# Tuning a helical minibinder against THEM4

This site on the acyl-coenzyme A thioesterase THEM4 poses a problem of mixed chemistry. Nonpolar side chains, including prolines and a tryptophan, lie among charged residues and loop backbone. A binder must cover the former without stranding polar groups away from water. All structures and outcomes here came from computation, and no binding was tested in the laboratory.

Target sequence: MSPIAIQDQIPDNRCYGCGPANQDGLRIKSYWEGDESICTYRPERHHSAGPPQFLNGGIIATLIDCHSLCTAIANAYRIENRPIGSDPHIWCVTANLNVTYLRPTPLGLPVTLRARITASGPKKTLLQCSLYSNSDECARAEVVAVRVPNSWRNTQRQAPVF

Starting binder, 88 residues: GEYRLSLAEEFALLERLPDEEFRILESAQRGFEAEARRRASSAREIRRIQRRYLRRLRRRIRREDFVWRLFESVLYRSAENLEAEISQ

In the starting model, binder helix 1 lay against target V93, V146, V148 and W152, with its end meeting target K123. Helix 2 ran from target P122 past R147 to N150, helix 4 reached target P149 and S151, and helix 3 stayed clear. Each variant added binder mutations to the working design, the best one up to that point.

## Variant 1

With E10D, E15D, L25M and R77K, the modelled interface deteriorated. In helix 1, the shorter D10 lost the hydrogen bond to target W152, while K77 in helix 4 only grazed target S151. These losses may have outweighed gains that included a salt bridge from D15 to target K124 and contact between M25 and target P149.

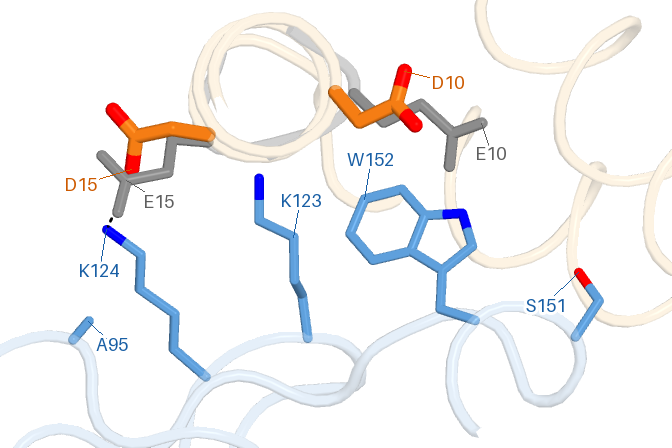
E15D and E10D near target K123, K124 and W152, with old side chains in gray, new ones in orange and target residues in blue. Each close-up shows one of several predicted models, with close polar atoms joined by dashes; the text follows the consensus of the predictions, so the two can differ.

## Variant 2

D19Q and F22W, both in helix 2, were expected to reduce affinity. Q19 stayed against target P122. W22 hydrogen-bonded to that proline's backbone and extended to target V148 and P149, but binder L14 lost its packing with target K123 and V148. The larger ring may have displaced its neighbor.

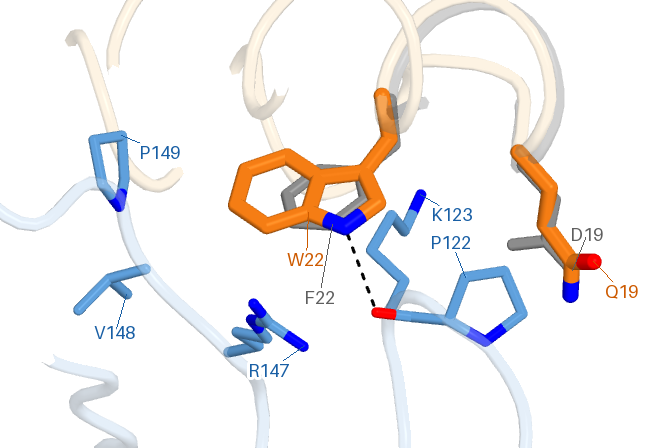
F22W and D19Q with target P122, K123, R147, V148 and P149.

## Variant 3

Q29F with R77H gave a poorer modelled interface. F29 rested against target P149 and N150 but could not form glutamine's hydrogen bond to the N150 backbone. H77 traded target S151 for R157, and binder N81 lost its bond to the S151 backbone. Weaker polar anchoring here was a plausible cause.

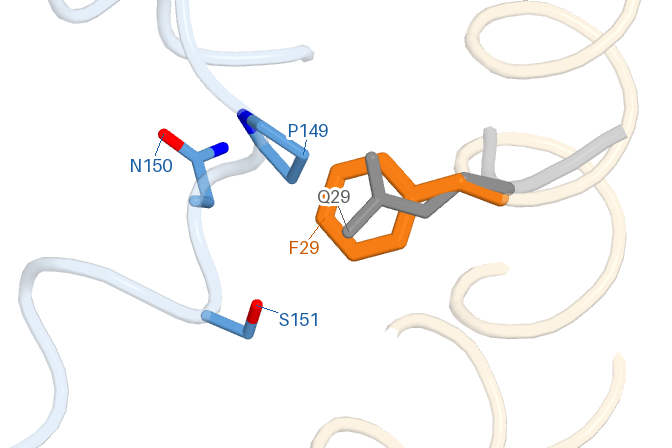
Q29F beside target P149, N150 and S151.

## Variant 4

Combining E10K, F11D, L14Y and E33G was expected to reduce affinity sharply, and the binder could no longer be placed reliably. E10 had bonded to target W152, F11 had covered target V93, V146 and W152, and L14 had met target K123 and V148. Putting aspartate on a nonpolar patch was probably costly, though its effect was not isolated.

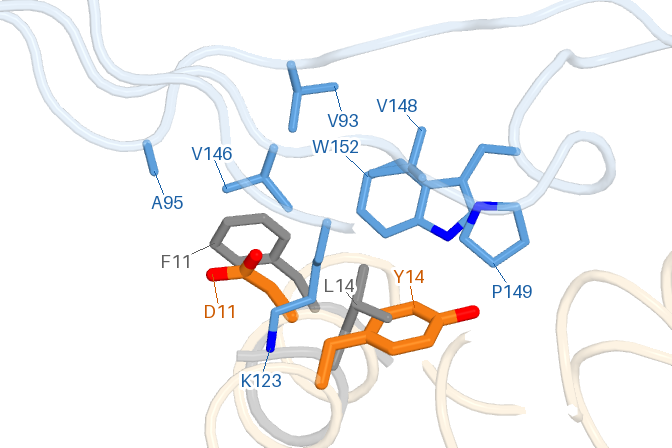
L14Y and F11D, laid onto the earlier design's pose, near target V93, K123, V146, V148 and W152.

## Variant 5

The modelled interface worsened with E15L and V74M. L15 kept the backbone hydrogen bond to target K123 and reached target V146, which binder F11 relinquished. M74, like valine, touched target P149. Binder E10 lost its bond to target W152, a possible cost, although other hydrogen bonds appeared.

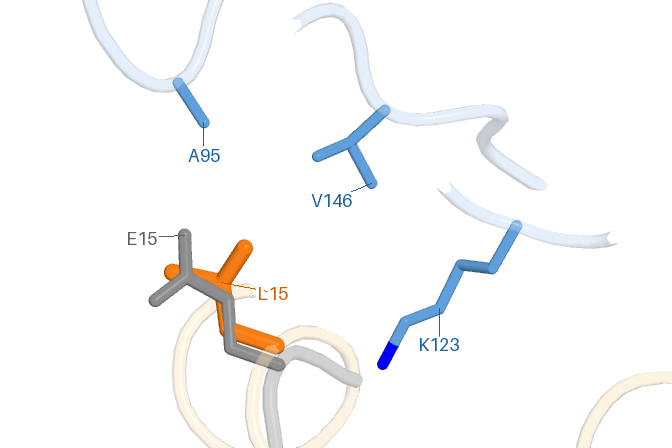
E15L with target A95, K123 and V146.

## Variant 6

Q29E and F66E were expected to enhance affinity, and this variant became the working design. E29 kept the bond to the target N150 backbone and added bonds to the backbone and side chain of target S151. A carboxylate suits the start of a helix, where backbone NH groups lack partners. Position 66 had no stable target contact before or after, making E29 the likelier contributor.

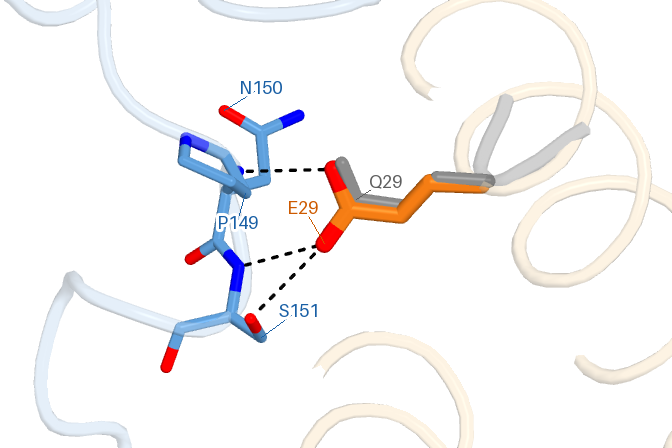
Q29E beside target P149, N150 and S151.

## Variant 7

After E29L and I49R, the modelled interface deteriorated. Leucine retained contact with target P149 but gave up the hydrogen bonds to target N150 and S151. Since position 49 in helix 3 remained off the interface, those lost bonds were the simplest explanation.

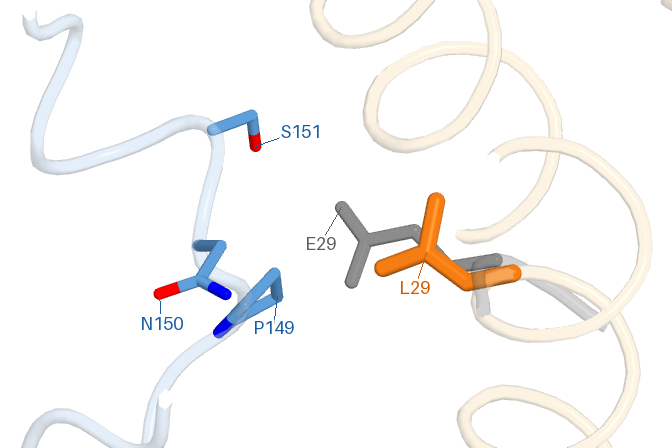
E29L beside target P149, N150 and S151.

## Variant 8

F11L with F22S brought a steep fall in expected affinity and left no dependable binding pose. F11 had spanned target V93, A95, V146 and W152, while F22 had lain against target P122, K123 and R147. Removing both rings probably stripped away too much packing.

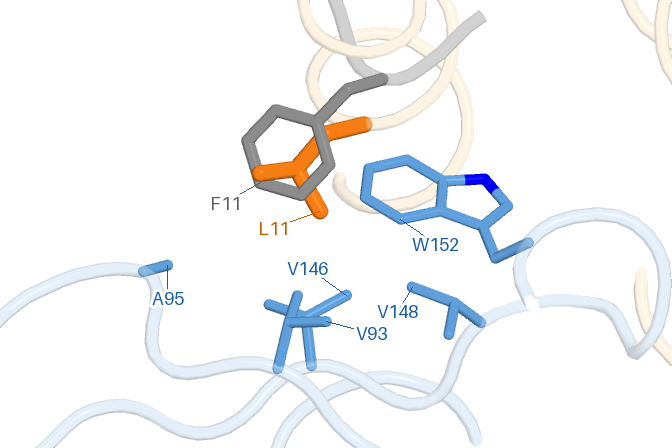
F11L with target V93, A95, V146, V148 and W152.

## Variant 9

E15L and R23V improved the modelled interface and were carried forward. L15 again took over target V146 from binder F11, V23 stayed against target P122, and binder N81 gained a hydrogen bond to target N154. Because E15L had also appeared in the poorer variant 5, the difference probably lay in its companion mutation or the changed background.

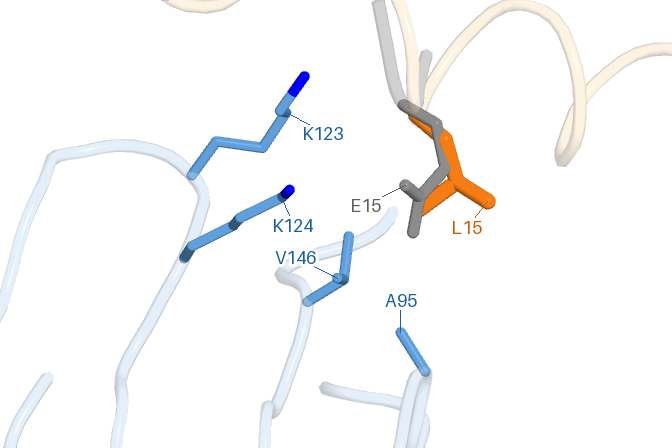
E15L with target A95, K123, K124 and V146.

## Variant 10

R16A and Q50A left the expected affinity essentially unchanged and were not kept. Position 16 only brushed target K123 with either side chain, and position 50 in helix 3 stayed clear of the target. Neither had much contact to lose.

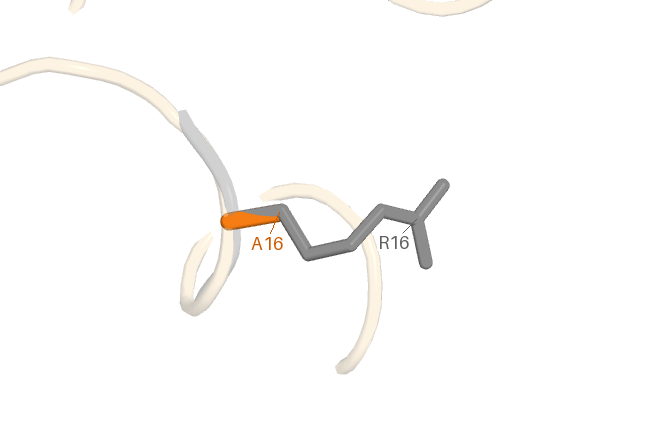
R16A, with no target residue close enough to be drawn.

## Variant 11

With F11Y and E26Q, the modelled interface held level, so the working design stood. Y11 preserved contact with target V93 and W152 but not A95. Q26 replaced the salt bridge to target R147 with a hydrogen bond and removed a like-charge approach to target E80, effects that may have offset each other.

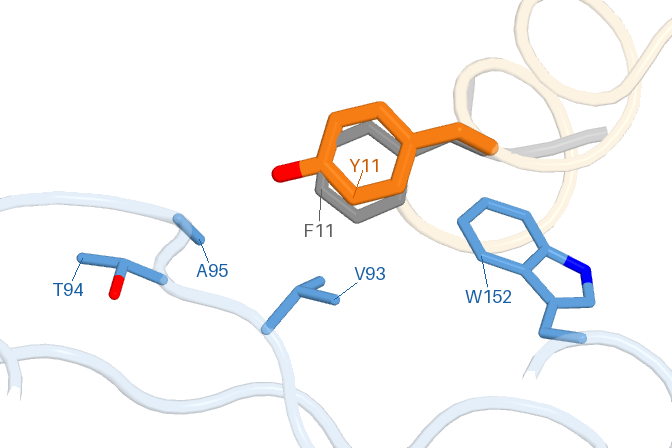
F11Y with target V93, T94, A95 and W152.

## Variant 12

F22I and E26D made the modelled interface much worse. I22 still touched target P122 and K123 but no longer reached R147. D26 kept both the salt bridge to target R147 and the unfavorable proximity to target E80. Losing the broad ring was the more visible defect, although the shorter acid may also have mattered.

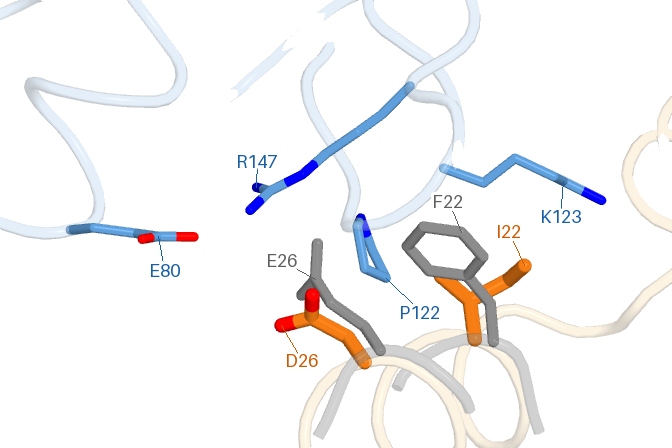
F22I and E26D with target E80, P122, K123 and R147.

## Variant 13

Expected affinity declined with R16Q and E29H. Position 16 remained peripheral. H29 lay against target P149, N150 and S151 without hydrogen-bonding to them, and binder E33 lost its bond to target N150. Contact alone apparently could not replace glutamate's polar interactions.

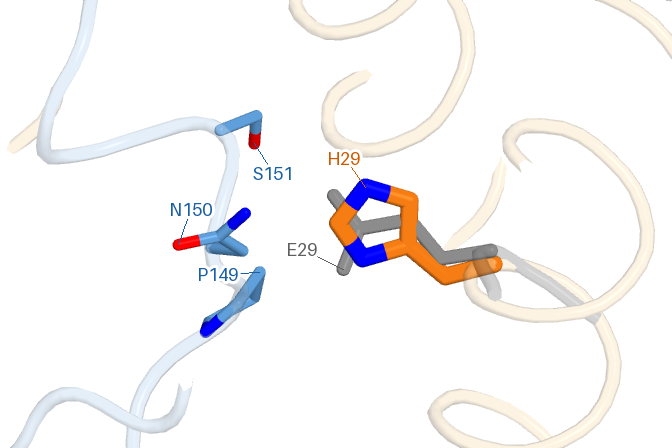
E29H beside target P149, N150 and S151.

## Variant 14

Together, L7I, F11Y, E26Q and L57A improved the modelled interface, giving a new working design. Y11 and Q26 behaved as in variant 11, where they had been neutral, which suggested a role for L7I or L57A. Yet I7 touched target W152 just as leucine had, and position 57 stayed off the interface. Binder A84 gained target Q156 while L15 lost target V146, so the contacts offered no clear explanation.

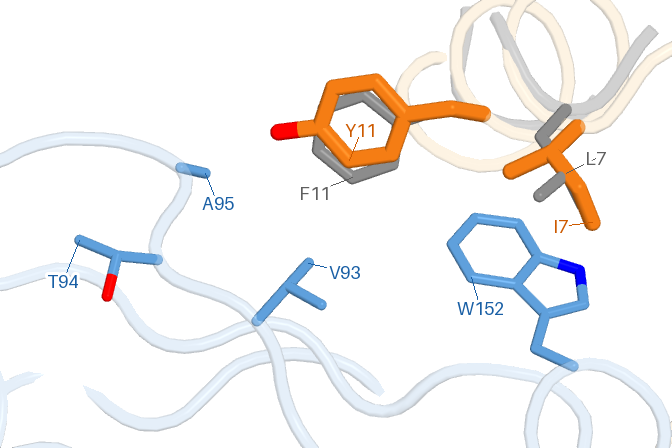
F11Y and L7I with target V93, T94, A95 and W152.

## Variant 15

L17I and R77I were expected to reduce affinity greatly. I17, in the loop after helix 1, kept the backbone bond to target K123. I77 touched target S151 and T155 but lost arginine's contact with W152. Binder I7 and E10 shifted from target W152 to R157, and Q26 lost its bond to target R147. Disrupted packing around the tryptophan was a plausible cause.

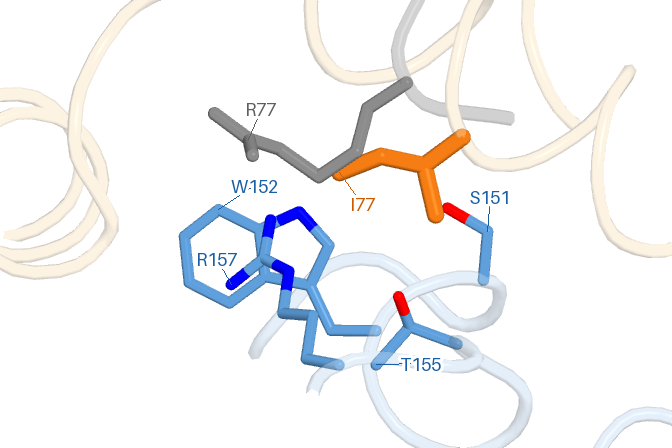
R77I with target S151, W152, T155 and R157.

## Variant 16

The modelled interface deteriorated severely with E29R and R30G. R29 retained only target P149, losing the bonds to N150 and S151. G30 gave up the salt bridge to target E80 and the packing with target P88, and glycine may also have loosened helix 2. Relief from repulsion by target R82 and R147 apparently did not compensate.

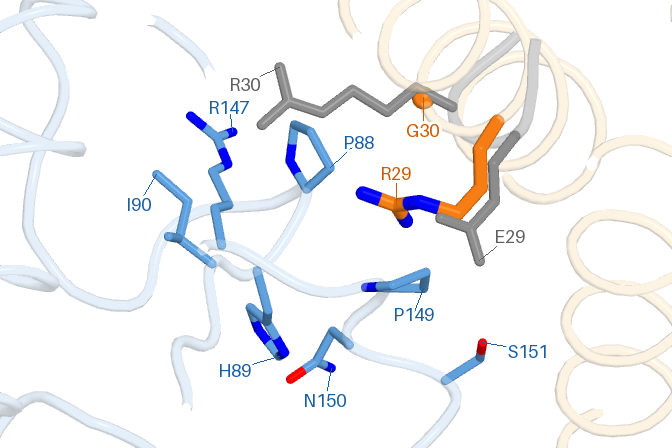
E29R and R30G with target P88, R147, P149, N150 and S151.

## What this target wants from a binder

Variant 14 was the best design overall, with a confidently modelled interface far better than the starting one. It carried L7I, F11Y, E15L, R23V, E26Q, Q29E, L57A and F66E.

Final binder: GEYRLSIAEEYALLLRLPDEEFVILQSAERGFEAEARRRASSAREIRRIQRRYLRRARRRIRREDEVWRLFESVLYRSAENLEAEISQ

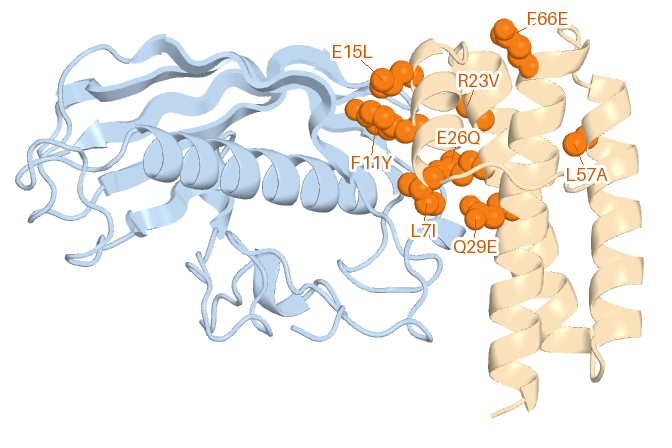
The final complex, with the target in pale blue, the binder in pale orange and side chains that differ from the start as orange spheres.

The predictions favored phenylalanine or tyrosine at binder position 11, against target V93 and W152, and phenylalanine at position 22, against target P122, K123 and R147. Binder I7, E10 and R77 surrounded target W152, while the backbone of positions 14, 15 and 17 held target K123.

Among polar contacts, they favored glutamate at position 29 for target N150 and S151, glutamate or glutamine at 26 for target R147, and arginine at 30 for target E80.

The changes to avoid, inferred from combined mutations, were removing the ring at 11, shrinking or enlarging the ring at 22, shortening E10, replacing R77 or R30, and giving position 29 a side chain unable to hydrogen-bond to the start of the target helix at N150 and S151.